The target is the leucine-rich repeat region of a grass (Poaceae) protein annotated as disease resistance R13L4/SHOC-2-like. The site lies near the start of its chain, where loops and a short helix lead into a β-strand.

Target sequence: MPLDQLPESRHFPQGLRELRLFADAIQQDPMPILEKLPCLVVLWLQGYNGRTMVCSAQGFPRLQELRLSFLSVEEWRMEVEAMPRLSRLMIFDFFNMKKLPEGLLHLPSLKELELVRMYYLDSEDDITWKKLEGKGCKVGH

Starting minibinder, 69 residues: MKLNISPELFEALKDFLKGYGVEVEDEDDLEALIAEGKAEFEEEEDDDVFTFRAPNGMLHILRLPKRRR

Predicted starting complex, target first:
Amino acid sequence: MPLDQLPESRHFPQGLRELRLFADAIQQDPMPILEKLPCLVVLWLQGYNGRTMVCSAQGFPRLQELRLSFLSVEEWRMEVEAMPRLSRLMIFDFFNMKKLPEGLLHLPSLKELELVRMYYLDSEDDITWKKLEGKGCKVGH
Amino acid sequence: MKLNISPELFEALKDFLKGYGVEVEDEDDLEALIAEGKAEFEEEEDDDVFTFRAPNGMLHILRLPKRRR
């Protein structure tokens, strides 16, 4: 049976500023553990196989750049006040997401969203995409 | 070969490795992990970079500032 989760947040260096994590076998959502890291500014997560992700209020307090790639996530739930400083979000190679999460509209610092190879997202009809552009967020692909 | 790691950074890496059940008591133990190809430590101008291949197959690349204030 493969190991399928990260160690608890307290085991990570508390001054960690940037993390790249390549996870081929992880089945448990890594975000509840990583979001507690107090100094994390840049996160690149690749390879999580679960269908849901959750970010809590006050999670990722200093995160400014988030890169997510090669994920099967269908649903990304974000509580209000999650990721208060996130300014750049890059998501590419999502295999199951059909609609952008509405939680993106509540990210107060988001300025740039880059989407590449979102295999099932209908960008022409995505309401969240249109609303983000209306708020002045740069949305590219 | 002797690693140039501050005592504070060493303790942080020791705790991180303990989260994966890898016991490291001193720098010689850490050097052994590196010799086995299970970890890498690279000193850069502003940061130290620690790479660790966990027993569960995950690859971690940790970038840590050399000093804070």

The binder's third strand pairs with target Arg17 to Phe22, while its first helix rests against target Pro7 and His11 to Pro13. All structures and binding outcomes here come from computed models, not measurements. Each mutant carries replacements in the working design, the best binder so far.

## A12R and F16L

In the binder's first helix, Ala12 touches target Pro13, and Phe16 touches target His11, Phe12 and Pro13. Does A12R with F16L affect binding at all?

Result: Yes, predicted binding weakens, so neither stays. Arg12 still meets Pro13 but Leu16 does not, suggesting that the ring covers this nonpolar patch better, though Arg12 may share the blame.

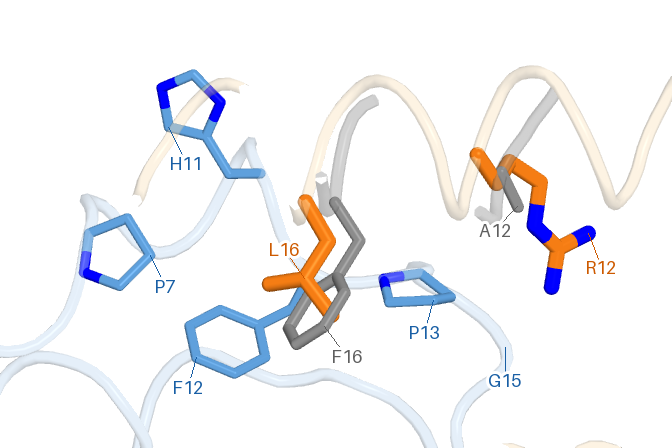
F16L and A12R near target His11, Phe12 and Pro13, with old side chains gray, new ones orange and target residues blue. Dashes in these pictures mark polar contacts in a single prediction; only those that persist from model to model count as bonds in the text.

## K18D and M58I

Binder Lys18 grazes target His11, while Met58, on the third strand, contacts target Leu6, Leu21, Ala23 and Ile26. Is K18D with M58I a gain, a loss or neutral?

Result: A predicted gain, and this becomes the working design. Asp18 remains peripheral, Ile58 keeps only Leu21 and Ile26, and binder Phe16 stops leaning on His11. A stiffer, β-branched side chain may suit the strand, but the charge reversal could also contribute.

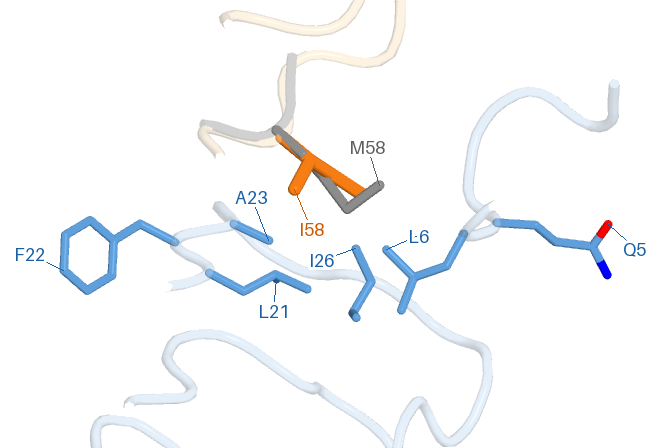
M58I among target Leu6, Leu21, Ala23 and Ile26.

## L62Y and R63F

Further along that strand, Leu62 meets target Pro13, Leu16 and Leu19. Binder Arg63 makes backbone hydrogen bonds with target Arg17 and Glu18, plus a salt bridge to Glu18. What should L62Y with R63F do to engagement?

Result: Much weaker engagement is predicted, and both are dropped. Tyr62 adds target Phe12 and Phe63 rests on target Arg20, but the salt bridge and Arg17 bond disappear, and binder Phe16 leaves Pro13. The rings may distort the strand pairing.

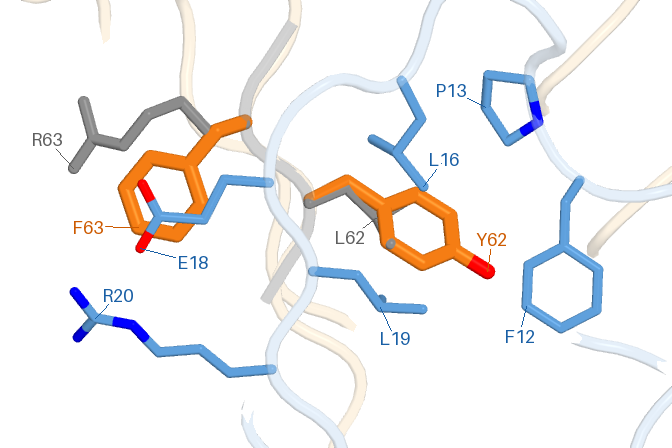
L62Y and R63F beside target Phe12, Pro13, Leu16, Glu18 and Arg20.

## Y20F and L64F

Binder Tyr20 lies against target Met1 and Pro7, and binder Leu64 against target Pro13 and Leu16. With Y20F and L64F, does the mutant hold on as well?

Result: No, its modelled hold is far poorer, and it is set aside. Phe20 keeps only Pro7, Phe64 keeps leucine's partners, and binder Ile58 gains target Ala23. The missing hydroxyl or crowding at position 64 could be responsible.

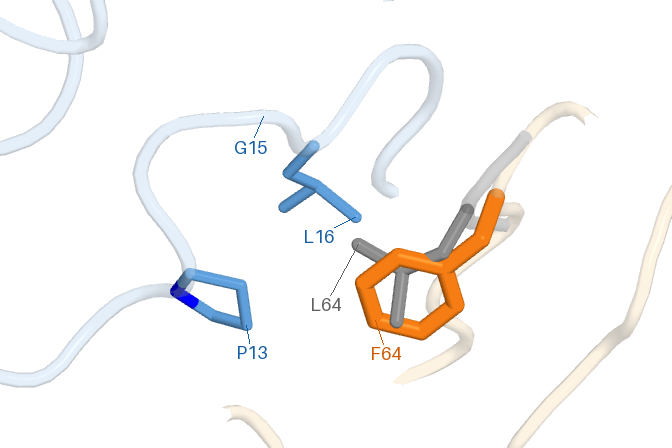
L64F beside target Pro13, Gly15 and Leu16.

## N56V and H60W

Asn56, in a binder loop, hydrogen-bonds to the target backbone at Leu3 and Gln5, while binder His60 touches target Phe12 and Leu21. Do N56V and H60W change binding?

Result: Yes, predicted binding falls sharply, and neither is kept. Val56 touches Leu3, but its side chain cannot hydrogen-bond. Trp60 adds target Leu6 and Leu19, yet binder Phe16, Ile58 and Leu62 all lose packing, perhaps displaced by its bulk.

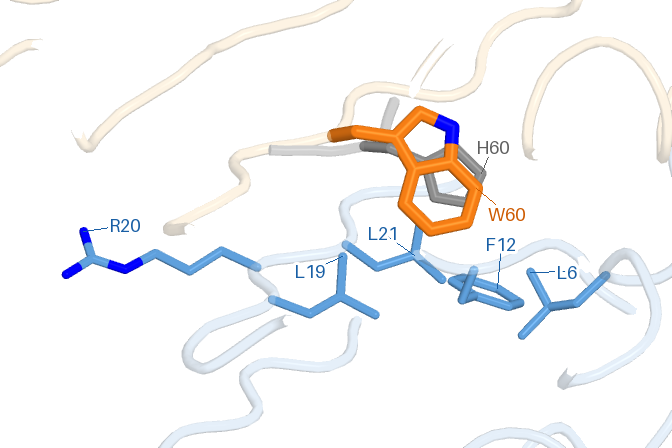
H60W among target Leu6, Phe12, Leu19 and Leu21.

## D15G and R63H

Binder Asp15 bonds through its backbone to target His11, and binder Arg63 pairs its charge with target Glu18. How would you label D15G with R63H: gain, loss or neutral?

Result: Neutral in the prediction, so the working design stands. Gly15 and His63 preserve the backbone bonds. The salt bridge is gone, suggesting it is dispensable, although relief of repulsion from target Arg20 may compensate.

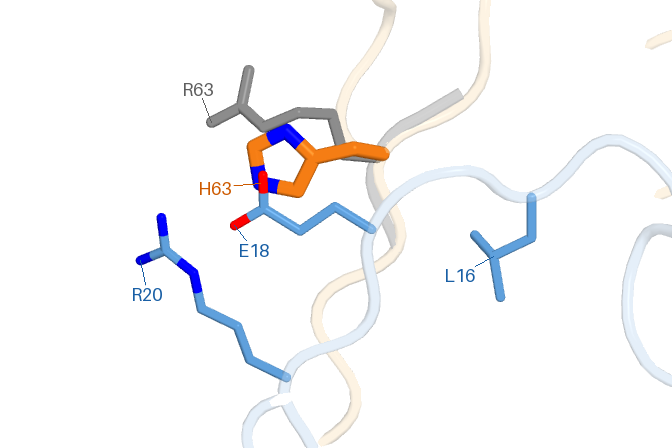
R63H near target Leu16, Glu18 and Arg20.

## Y20H and R63Q

Binder Tyr20 covers target Met1 and Pro7, while binder Arg63 pairs with target Arg17 and Glu18. What follows for engagement from Y20H and R63Q?

Result: Weaker engagement is expected, and both are discarded. His20 loses Met1, Gln63 loses the salt bridge and Arg17 bond, and binder Ile58 trades target Leu21 for Leu6. Since the His63 mutant manages without the bridge, the other changes seem likelier causes.

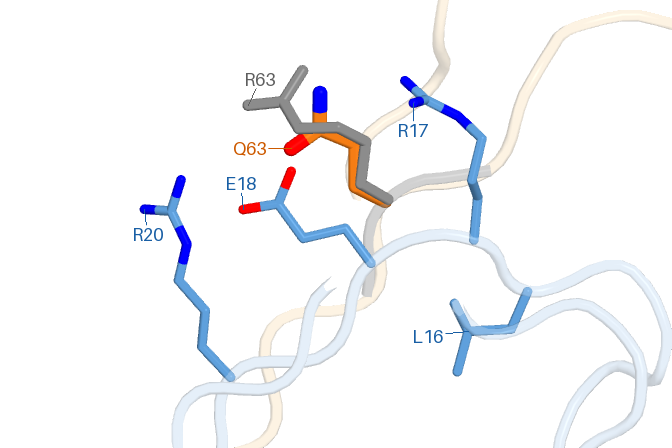
R63Q near target Arg17, Glu18 and Arg20.

## I58M and P65D

At opposite ends of the binder's strand, Ile58 contacts target Leu21 and Ile26, and Pro65 contacts target Arg17. Is the grip as good with I58M and P65D?

Result: No, the computed grip is weaker, so neither stays. Met58 exchanges Ile26 for target Leu6 and Ala23, Asp65 scarcely reaches Arg17, and binder Asn56 loses its bond to target Gln5. This again hints that isoleucine fits better, though losing proline's rigidity may matter too.

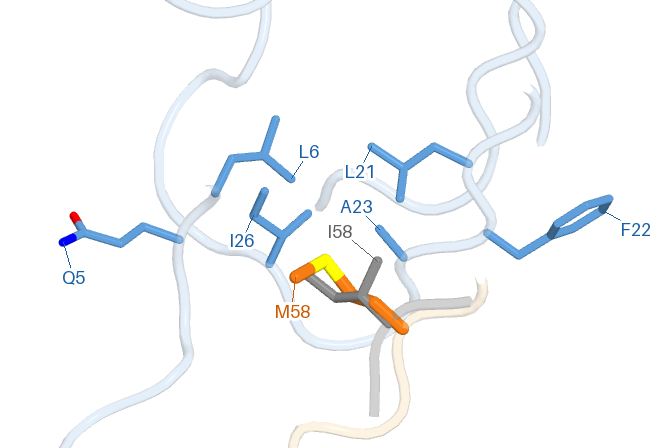
I58M among target Leu6, Leu21, Ala23 and Ile26.

## F16M and D18L

Binder Phe16 sits on target Phe12 and Pro13, and binder Asp18 brushes target His11. Does F16M with D18L make any difference?

Result: Yes, modelled binding weakens, and the pair is dropped. Met16 gains packing against His11 but loses Pro13, Leu18 has no lasting contact, and binder Ile58 shifts from target Leu21 to Ala23. Like leucine, methionine may substitute poorly for the flat ring.

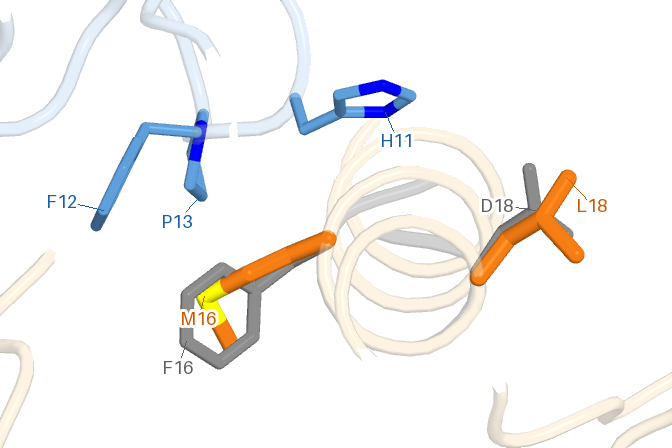
F16M and D18L near target His11, Phe12 and Pro13.

## F16W and P65Q

Binder Phe16 rests on target Phe12 and Pro13, and binder Pro65 on target Arg17. Is F16W with P65Q a gain, a loss or neutral?

Result: A large predicted loss, and neither is retained. Both keep their partners, and Trp16 adds packing against target His11, so the contacts do not explain the drop.

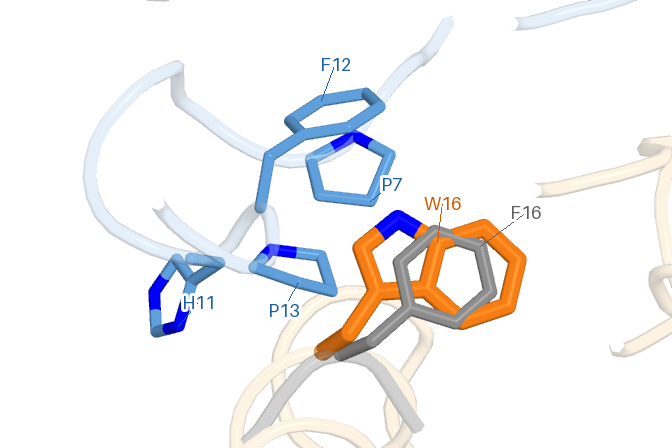
F16W near target Pro7, His11, Phe12 and Pro13.

## D15N and H60Y

Binder Asp15 offers a backbone bond to target His11, and binder His60 lies against target Phe12 and Leu21. What do you expect from D15N with H60Y?

Result: Stronger engagement is predicted, giving a new working design. Asn15 adds a hydrogen bond to the backbone of target Arg10, plausibly because an amide can donate where a carboxylate cannot. Tyr60 keeps histidine's partners, binder Tyr20 gains a bond to the backbone of target Gln5, and binder Leu62 releases target Leu19. Either replacement could drive the gain.

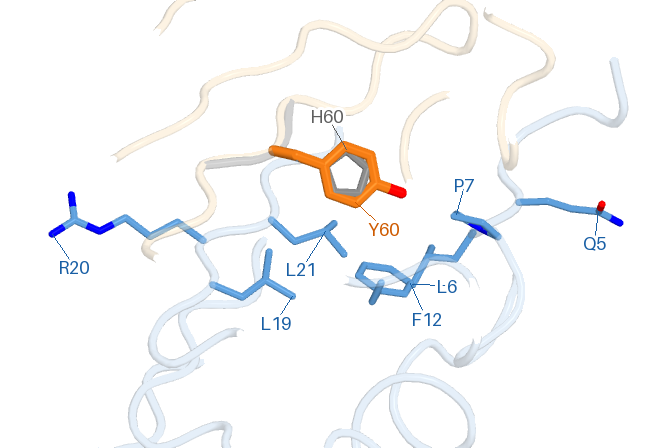
H60Y near target Gln5, Phe12 and Leu21.

## E42V and F52Y

Glu42 and Phe52, on the binder's first and second strands, have no lasting target contact. Does the mutant with E42V and F52Y hold on as well?

Result: Yes, about as well in the model, and the working design stands. Neither new residue engages the target, which probably explains this.

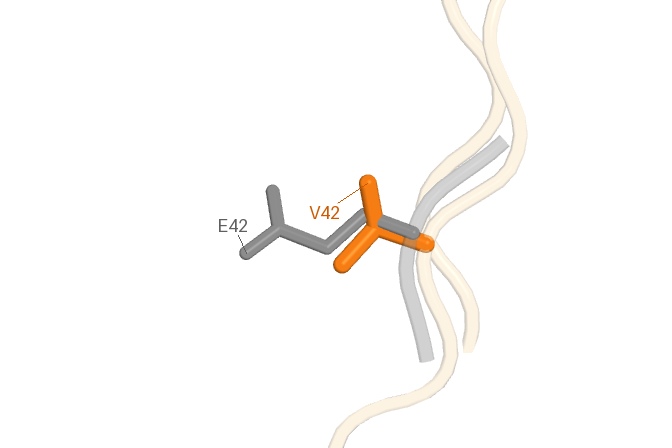
E42V, with no target residue close enough to show.

## E25K and L59K

Binder Glu25 lies in a loop outside the interface, while binder Leu59 both touches target Phe22 and pairs with its backbone. Do E25K and L59K alter binding?

Result: Not really, the prediction is neutral, and neither is adopted. Lys25 finds no partner, Lys59 preserves both interactions, and binder Ile61 also reaches Phe22. Lysine's hydrocarbon stem may stand in for leucine.

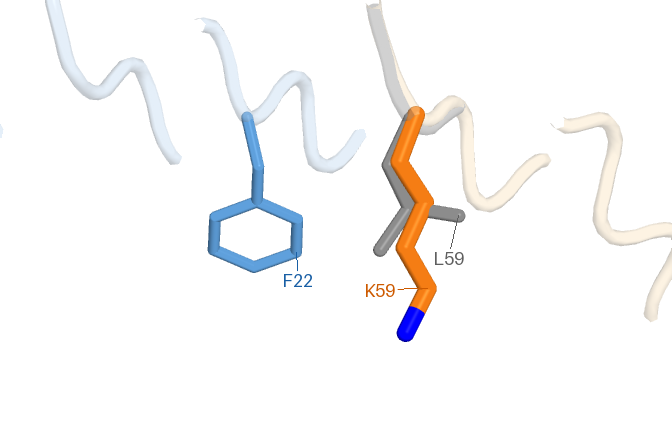
L59K beside target Phe22.

## G19E and L62H

Gly19, in the binder's first helix, skims target Pro7 and His11, and binder Leu62 contacts target Pro13 and Leu16. Would you call G19E with L62H a gain, a loss or neutral?

Result: A predicted loss, so both go. Glu19 presses on Pro7 and His11, and His62 adds target Leu19, but binder Asn15 and Phe16 lose their hydrogen bonds to target Arg10 and His11. A side chain in glycine's place may wedge the helix away, and histidine may be too polar for its patch.

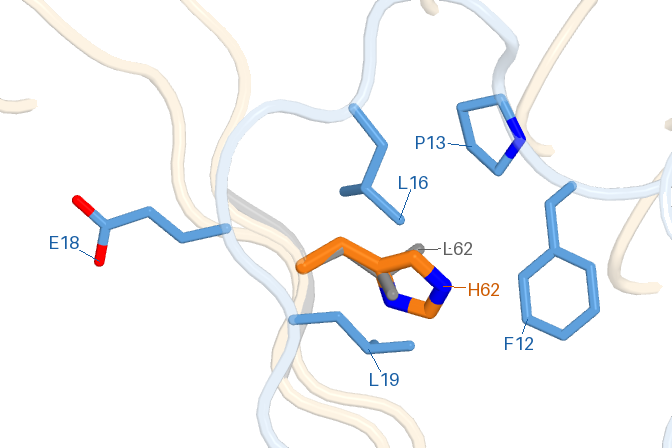
L62H among target Pro13, Leu16 and Leu19.

## A32R and R69Q

Neither Ala32, in the binder's second helix, nor its terminal Arg69 consistently meets the target. How should A32R and R69Q affect engagement?

Result: Essentially no change is predicted, and neither is kept. Both positions remain outside the interface, where charge seems to matter little in this mutant.

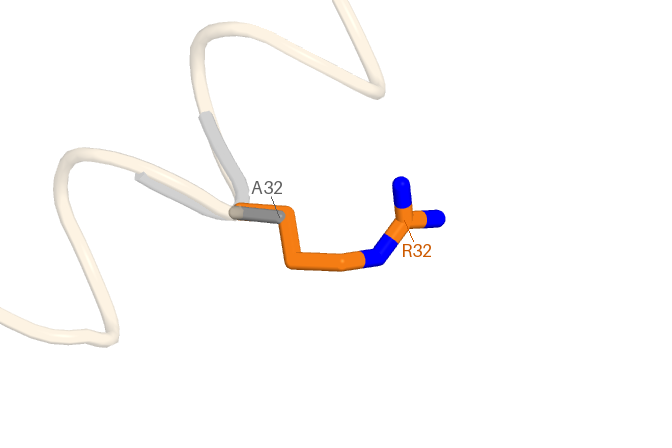
A32R, with no target residue near enough to draw.

## L59K and R67P

Binder Leu59 lies on target Phe22, while Arg67, in the binder's tail, has no regular partner. Is the hold as good with L59K and R67P?

Result: Yes, the computed hold is similar, and the working design stays. Lys59 and binder Ile61 again share Phe22, and Pro67 remains unengaged, so the tail apparently tolerates proline.

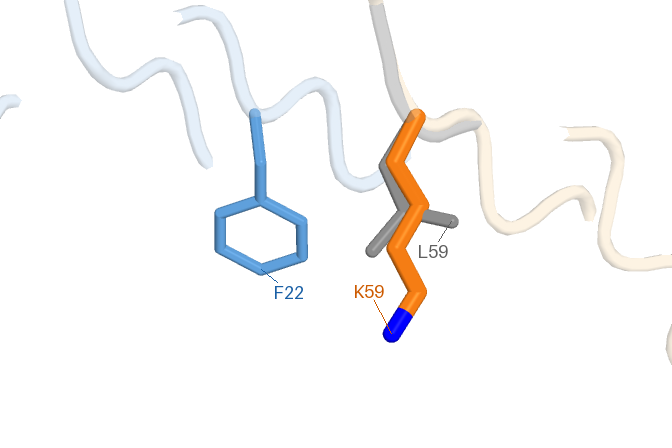
L59K next to target Phe22.

## L59K and R69Q

Binder Leu59 pairs with target Phe22, and binder Arg69 makes no persistent contact. Does combining L59K with R69Q do anything?

Result: Not really, predicted binding is about level, and neither is carried forward. Lys59 maintains the pairing, Gln69 stays free, and binder Asn56 gains a bond to the backbone of target Leu3. Position 59 seems to rely mainly on its backbone.

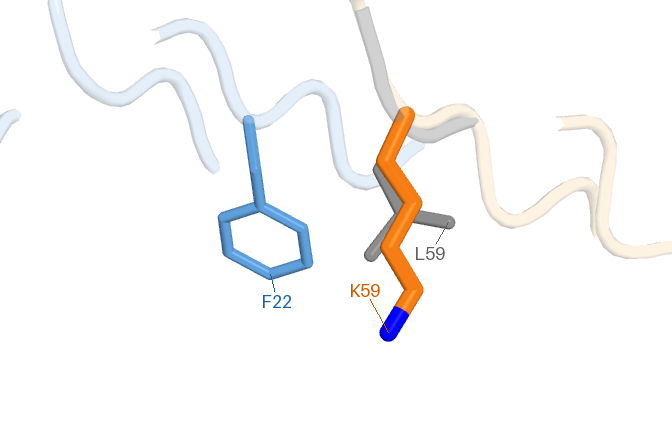
L59K against target Phe22.

## What this target wants

The best design carries D15N, K18D, M58I and H60Y. It is predicted to bind far better than the start, with a confidently modelled interface.

Final sequence: MKLNISPELFEALKNFLDGYGVEVEDEDDLEALIAEGKAEFEEEEDDDVFTFRAPNGILYILRLPKRRR

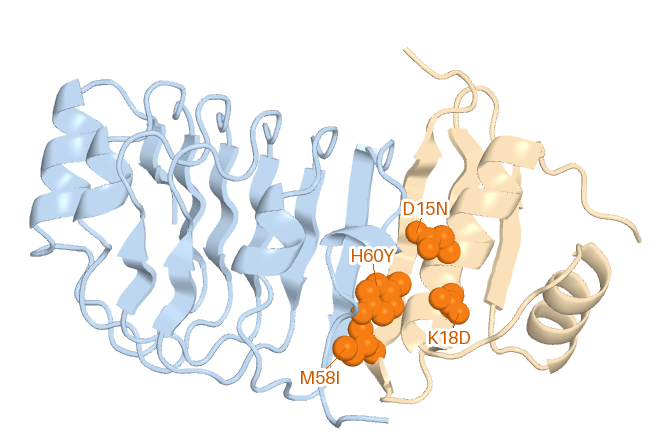
The final complex, with the target pale blue, the binder pale orange and side chains that differ from the start as orange spheres.

The predictions favor a binder strand whose backbone at positions 59, 61 and 63 pairs with target Phe22, Arg20, Glu18 and Arg17. Side chains there have some freedom, as Lys59 and His63 suggest. The alternating binder residues, Ile58, Tyr60, Leu62 and Leu64, cover the target's nonpolar surface with medium-sized aliphatic groups and a single ring. On the binder's helix, the models favor an amide at 15, phenylalanine at 16, glycine at 19 and tyrosine at 20. Binder Asn56 bonds to the target backbone, and Pro65 rests on target Arg17.

Because replacements come in pairs, these individual preferences are inferences. The predictions disfavor mutants with tryptophan at 16 or 60, leucine or methionine at 16, or rings at 62 or 64. They also suggest avoiding added bulk that costs hydrogen bonds to the target's backbone.